Fitting a minibinder to Cryptosporidium sulfhydryl oxidase

How can a small helical protein cover a surface that mixes aromatic rings, aliphatic side chains and proline-rich loops without stranding polar groups away from water? This site on Cryptosporidium sulfhydryl oxidase poses that problem for a 64-residue minibinder. Nothing here is measured; all structures and outcomes are computed predictions.

Target sequence: MFWFKKRIDEQCKEENCKDNPIDPSNLEFVENRRGKPPNTKEIGRATWLYLHTIANQYPINPTEQDIEEWSKWFNSFTKLYPCKLCRTGISKVIKNFPPRLSNRDDFILWVCEFHNLINKDLGIETKPCNIKKLIEMYP

Starting binder: QDSDERFARAFLYLAQFLGWAARHTDSPEERQAARDLFNFSYQRFEERGLPGPEEYAELFAAFF

A model of the two together, with the target as the first chain:
């Protein structure tokens, strides 16, 4: 059984609410925590890997239904991120910088730009967003 | 492949915290949001044709 309710709220209060971009070659830290509650840093790293990877599955030419479904999914993600302070910051960013869901390349680039905006707020170095490299990195 | 493993690992991690949130919240909205997020993510996993994460699906189902 997983017991993360306290950790979701408590992880936002830890000094490690900040997050670094996940190096895909370093996924072992997530694997090594199998069945155990993750700390805030591990959650952040896994979340960016998840977001970038699932963005590559966005339809190339989305229907109106696709846009609605993926918008609902992303809204759910913003409500559940296990750090209350982070959720507040995410909500402010998304209000002024909503996801671009017009096509897959736009969404992949948007996730990268969103990641950079969060990293900039955390004082972490940002990276240029290159669609070809993002597809290769998160295939 | 390596990309499939990375996605599976990230999904496992996401499933763990979503399952925890779904079981331990009194908020119907948060519970539904966790269910929606898990189902959406699992569907993406299936569309990639990866072997079903039976271990992970059982763990997640146990939270509902």
């Amino acid at each position: 059984m997983f017991w993360f309710k306290k950790r979701i709220d408590e992880q936002c209060k830890e000094e490690n609410c900040k997050d670094n971009p996940i190096d895909p070659s370093n996924l072992e830290f997530v694997e090594n925590r199998r069945g155990k509650p993750p700390n805030t840093k591990e959650i952040g790293r896994a979340t960016w890997l998840y977001l970038h990877t699932i963005a590559n599955q966005y339809p190339i030419n989305p229907t109106e239904q696709d846009i609605e479904e993926w918008s609902k999914w992303f809204n759910s993600f913003t409500k559940l991120y296990p750090c209350k302070l982070c959720r507040t910051g995410i909500s402010k960013v998304i209000k002024n910088f909503p996801p671009r869901l017009s096509n897959r390349d736009d969404f992949i680039l948007w996730v990268c730009e969103f990641h950079n905006l969060i990293n900039k707020d955390l004082g972490i170095e940002t990276k240029p967003c290159n669609i070809k490299k993002l597809i290769e990195m998160y295939p | 492949q390596d990309s499939d493993e990375r996605f599976a690992r990230a999904f496992l991690y996401l499933a763990q915290f979503l399952g925890w949130a779904a079981r331990h919240t009194d908020s119907p909205e948060e519970r539904q949001a966790a269910r929606d997020l898990f189902n959406f993510s699992y569907q993406r996993f299936e569309e990639r044709g990866l072997p079903g994460p039976e271990e992970y699906a059982e763990l997640f189902a146990a939270f509902f």

Each mutant is made from the best design so far and compared with it, and only improvements are carried forward. Mutations come in pairs, so their separate effects can only be inferred.

Q: Does R6F with L12W improve binding to the target?

A: No, the prediction is roughly neutral, and the starting design stays. Binder Arg6 hydrogen-bonds to the backbone of target Met137, whereas Phe6 adds packing against target Leu49, Thr53 and Tyr138. The binder shifts, and its previously unengaged position 12 reaches target Arg33 and Arg34. The extra packing may merely offset the lost bond.

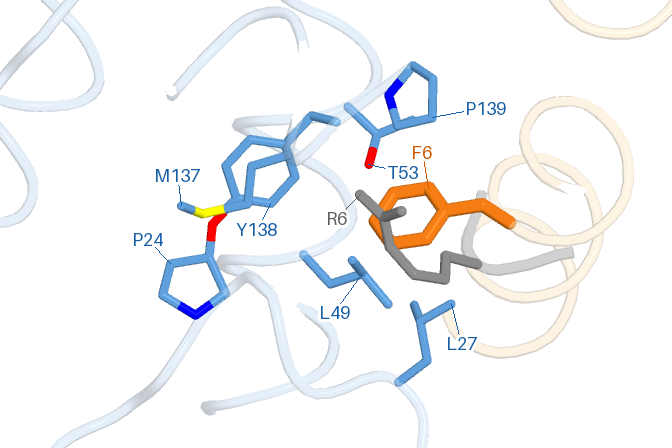
R6F, with the old side chain gray and the new one orange, beside target Leu49, Thr53, Met137, Tyr138 and Pro139 in blue. The close-ups each come from a single predicted structure, whose polar contacts are dashed; only those that persist from model to model count as bonds in the text.

Q: Might F40Y with F63E make this a weaker binder?

A: Yes, it is predicted to be weaker. Binder Phe40 lies against target Ile54, Glu69, Trp70 and Trp73, while binder Phe63 has no lasting target contact. The mutant cannot be placed reliably; burying a hydroxyl or disturbing the third helix with a charge could be responsible.

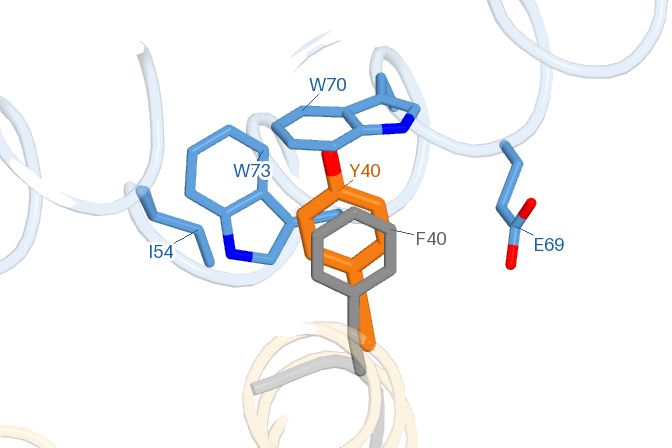
F40Y laid onto the earlier pose, with target Ile54, Glu69, Trp70 and Trp73.

Q: How would you rate Q16L with R48L?

A: Harmful to predicted binding, most likely. Binder Arg48 rests against target Gln57, and binder Gln16 has no consistent partner at this stage. Both mutations replace polar groups with hydrocarbon, but the mutant's placement is too uncertain to show why it suffers.

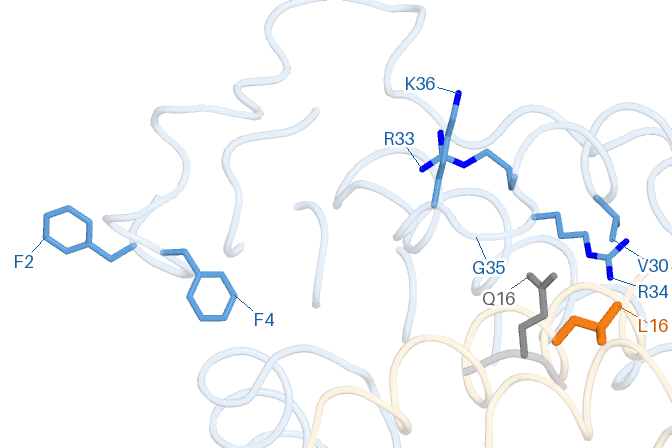
Q16L with target Val30, Arg33, Arg34 and Lys36.

Q: Does F17Y with S41M bring stronger binding than the best design so far?

A: Yes, far stronger binding is predicted, and both mutations are kept. Binder Tyr17 retains phenylalanine's contact with target Pro82, adds target Ile43, and hydrogen-bonds to the backbone of target Leu80. Binder Ser41 hydrogen-bonds to target Tyr50; Met41 does so through its backbone and also reaches target Trp73. The pose shifts, bringing binder Phe7 and Phe11 against target Tyr50. A satisfied hydroxyl and a flexible nonpolar chain among aromatic rings may both help.

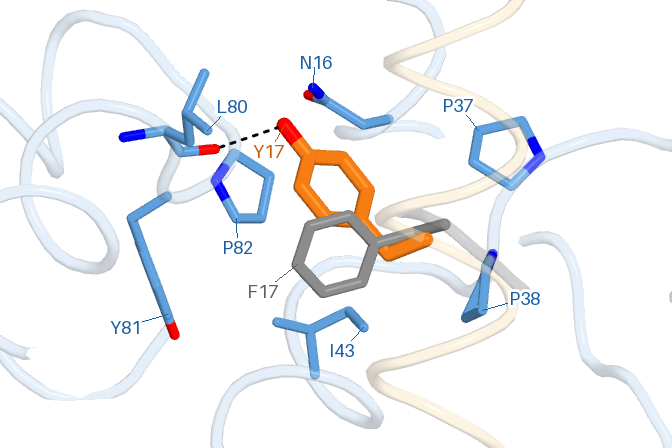
F17Y with target Ile43, Leu80 and Pro82, the old binder laid onto the new pose.

Q: Does E30A with R44K improve binding?

A: No, predicted binding is far worse. Binder Arg44 lies along target Ile54 and Trp70, its backbone hydrogen-bonded to target Gln57. In the shifted pose, Lys44 keeps only the tryptophan contact, and the binder's formerly free position 30 just grazes target Leu80. Lysine may be a poor substitute for arginine's longer reach and flat tip.

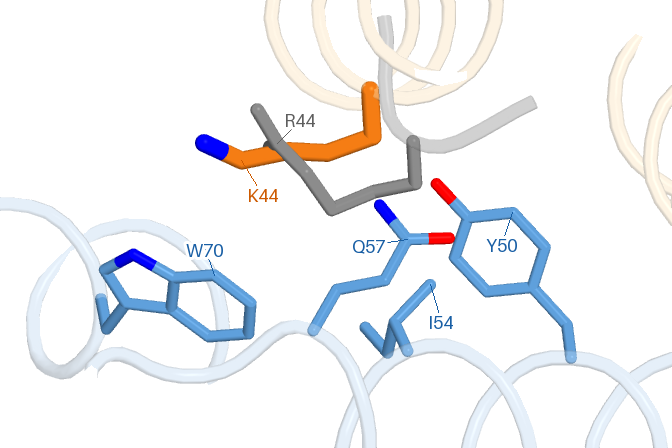
R44K with target Ile54, Gln57 and Trp70.

Q: Could you tell me whether F7M with E47D weakens the binder?

A: Yes, it is modelled as much weaker. Binder Met7 still meets target Tyr50 and Thr53 but loses the ring's contact with target Ile54. Shortening binder Glu47 removes its hydrogen bond to target Gln57, and binder Arg44 and Arg48 lose theirs too. Both packing and polar attachment appear to suffer.

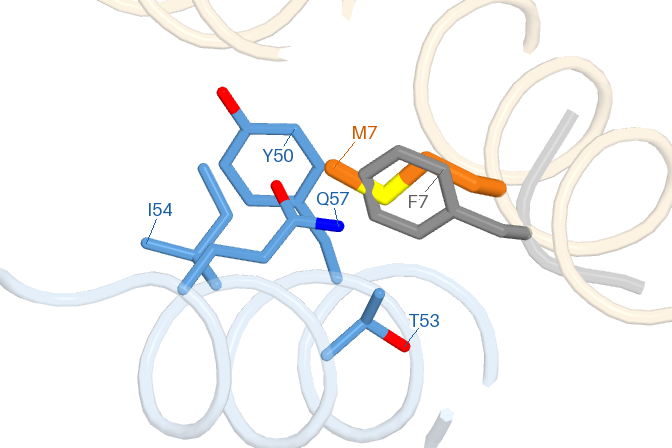
F7M with target Tyr50, Thr53, Ile54 and Gln57.

Q: How does F7I with R44P rate as a modification?

A: Very harmful, by prediction. Binder Phe7 and Arg44 both lean on target Ile54, and no dependable pose emerges once they are replaced. Proline lacks the backbone hydrogen a helix needs, while branched isoleucine may not cover what the ring does.

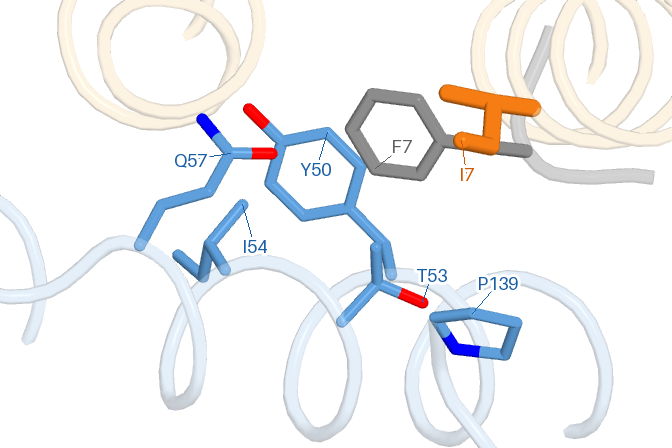
F7I laid onto the earlier pose, with target Tyr50, Thr53 and Ile54.

Q: Does L12Y with A21I bind more strongly than the best design so far?

A: Yes, stronger binding is predicted, and the pair is carried forward. Neither original side chain holds a target contact. Binder Tyr12 now meets target Phe29, while binder Ile21 brushes target Leu80 and binder Glu30 settles against it. The larger side chains plausibly extend the edges of the interface.

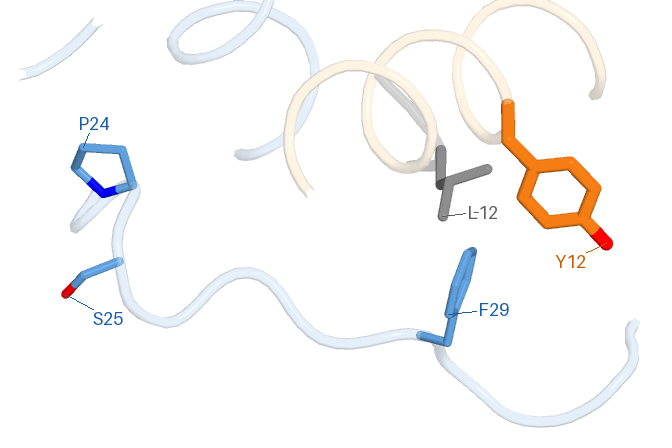
L12Y with target Pro24, Ser25 and Phe29.

Q: Does A10L with W20Q improve binding?

A: No, computed binding is far worse. Binder Ala10 fits against target Ala46 and Leu49. Leucine adds target Tyr50, but the pose shifts, and binder Leu14 loses target Ile43 and Phe77. Binder Gln20 also gives up tryptophan's contact with target Pro37. Extra bulk at position 10 may pry neighbouring contacts apart.

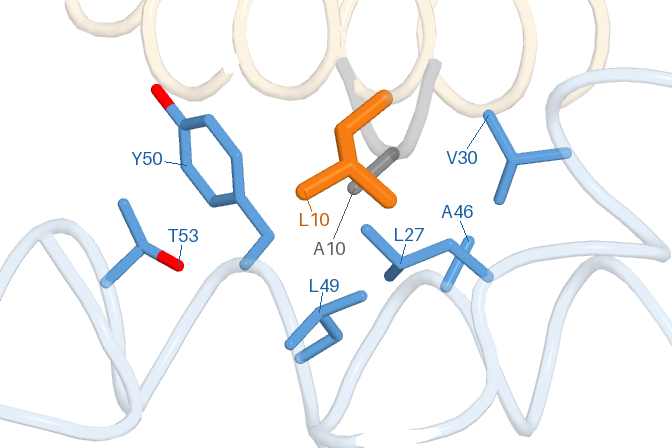
A10L with target Ala46, Leu49 and Tyr50.

Q: Would Y12I with R44M make a weaker binder?

A: Yes, weaker binding is expected. Binder Ile12 keeps target Phe29 and adds target Val30, while binder Met44 preserves arginine's packing and backbone hydrogen bond. The contacts do not explain the decline.

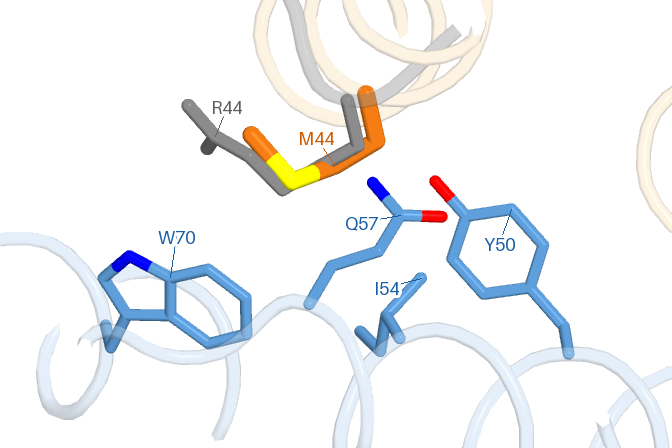
R44M with target Ile54, Gln57 and Trp70.

Q: How would you rate R6Y with L14M?

A: Most likely very harmful to predicted binding. Binder Tyr6 turns arginine's glancing contacts with target Pro24 and Leu49 into fuller packing and adds target Tyr138 and Pro139. However, binder Leu14 nestles among target Ile43, Ala46, Thr47, Tyr50 and Phe77, and methionine loses the isoleucine and phenylalanine. Leucine's branched shape may matter more than the gains at position 6.

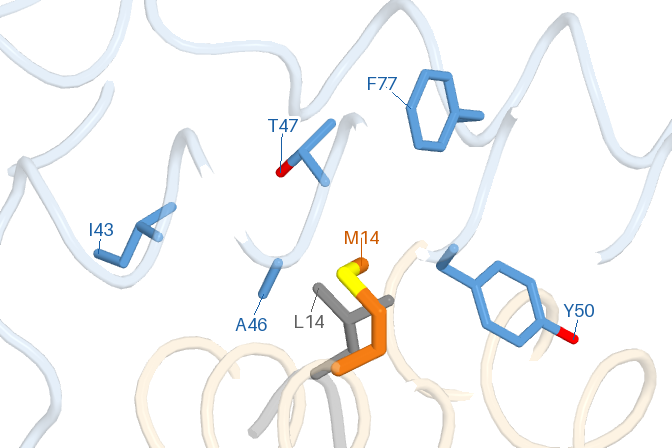
L14M with target Ile43, Ala46, Thr47, Tyr50 and Phe77.

Q: Does L14E with R44F bring stronger binding than the best design so far?

A: No, modelled binding weakens. Binder Glu14 hydrogen-bonds to target Thr47 and still touches target Tyr50, but loses leucine's other contacts, suggesting that a carboxylate suits this largely nonpolar pocket poorly. Binder Phe44 keeps arginine's packing, yet the pose shifts and binder positions 44 and 48 lose their hydrogen bonds to target Gln57.

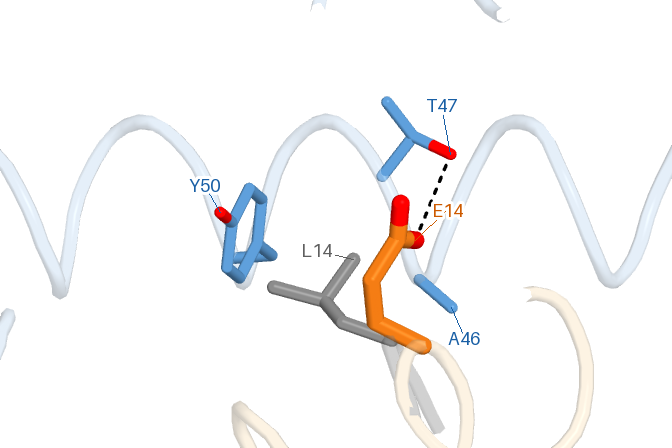
L14E with target Ala46, Thr47 and Tyr50, the old binder laid onto the new pose.

Q: Does L14P with R44W improve binding?

A: No, it is predicted to be far worse. The mutant replaces the binder's pocket-filling Leu14 and its Arg44 beside target Trp70, and has no trustworthy pose. Proline may break the first helix, and tryptophan may crowd its neighbours.

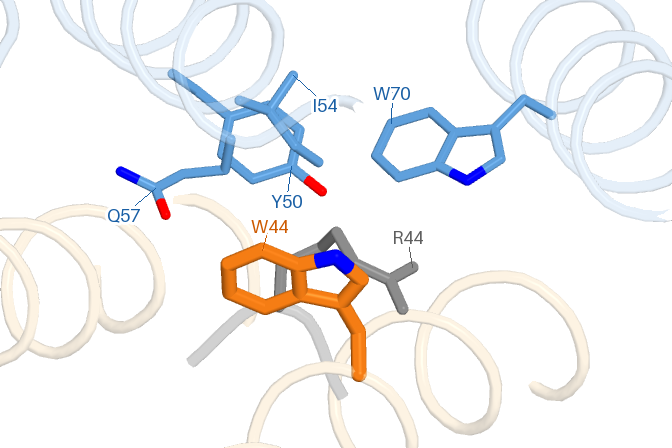
R44W with target Tyr50, Ile54, Gln57 and Trp70.

Q: Might L37V with P53L weaken the binder?

A: No, predicted binding is in fact stronger, and both mutations are kept. Binder Val37 touches target Trp73, Ser76, Phe77 and Leu80 just as leucine does, and binder Met41 now reaches target Phe77. The smaller side chain may make room for that methionine. Binder position 53 has no steady target contact either way, though replacing proline could stabilize the third helix.

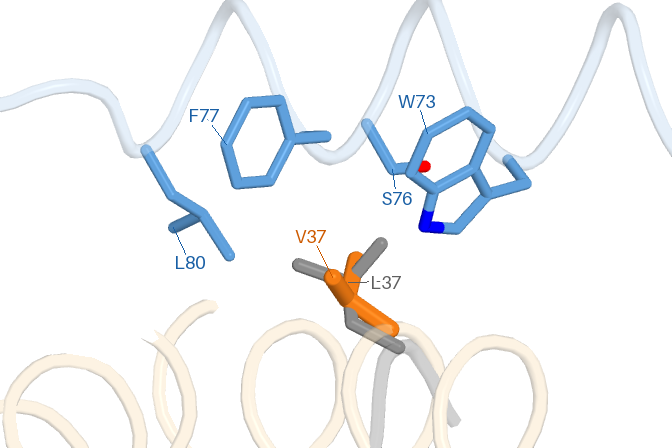
L37V with target Trp73, Ser76, Phe77 and Leu80.

Q: How does A10M with L14S rate?

A: Very harmful, according to the prediction. Binder Met10 leaves target Ala46 and reaches target Pro24 and Thr53, while binder Ser14 retains only target Tyr50 from leucine's pocket. The pose shifts, and binder Phe7 loses target Tyr50 and Ile54. The pair seems to overfill one space and underfill another.

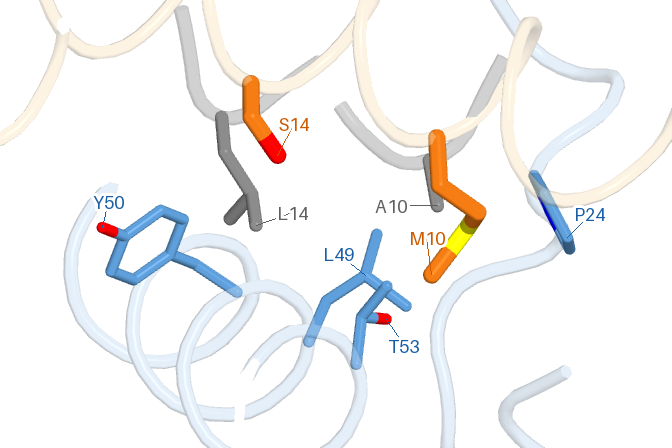
A10M and L14S with target Pro24, Leu49, Tyr50 and Thr53, the old binder laid onto the new pose.

Q: Does F40Y with E47Y give stronger binding than the best design so far?

A: No, predicted binding weakens. Binder Tyr40 keeps target Trp70 and Trp73 and adds target Glu69, while binder position 47 only skims target Gln57 before and after. Binder Phe11 loses target Tyr50, binder Met41 loses target Phe77, and binder Arg44 loses its backbone hydrogen bond. Accommodating the hydroxyl at position 40 may unsettle nearby packing.

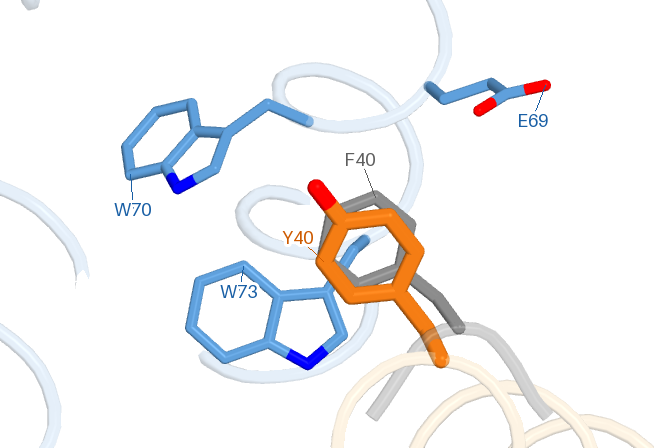
F40Y with target Glu69, Trp70 and Trp73.

The best design overall carries L12Y, F17Y, A21I, L37V, S41M and P53L. It is predicted to bind far better than the start, with a confidently modelled interface.

Final binder: QDSDERFARAFYYLAQYLGWIARHTDSPEERQAARDVFNFMYQRFEERGLPGLEEYAELFAAFF

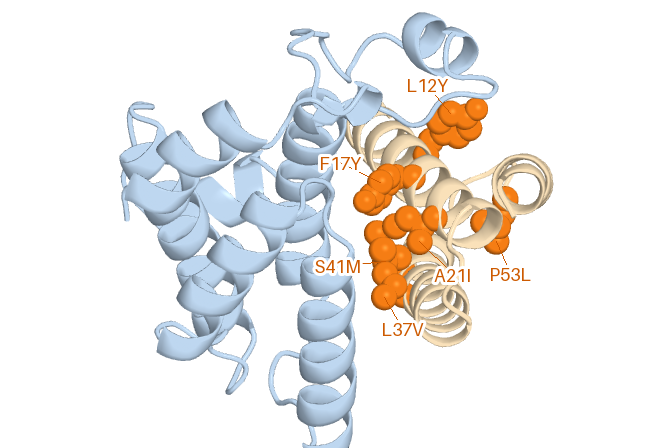
The final complex, with the target pale blue, the binder pale orange, and side chains that differ from the start as orange spheres.

The predictions favor a closely fitted nonpolar face across the binder's first two helices. On the first, they favor aromatic Phe7 against target Tyr50 and Ile54, small Ala10 against target Ala46, and branched Leu14 reaching target Ile43 and Phe77. On the second, they favor compact Val37, aromatic Phe40 and flexible Met41 around target Trp73, with Arg44 along target Ile54 and Trp70. Hydrogen bonds complete the fit: binder Tyr17 to the backbone of target Leu80, binder Gln16 to the backbone of target Arg33 and Lys36, and binder Arg44 and Arg48 to target Gln57.

With the caution that every mutation has a partner, the predictions argue against enlarging binder Ala10, replacing binder Phe7, Leu14 or Arg44, adding a hydroxyl to binder Phe40, or putting proline into either contact helix.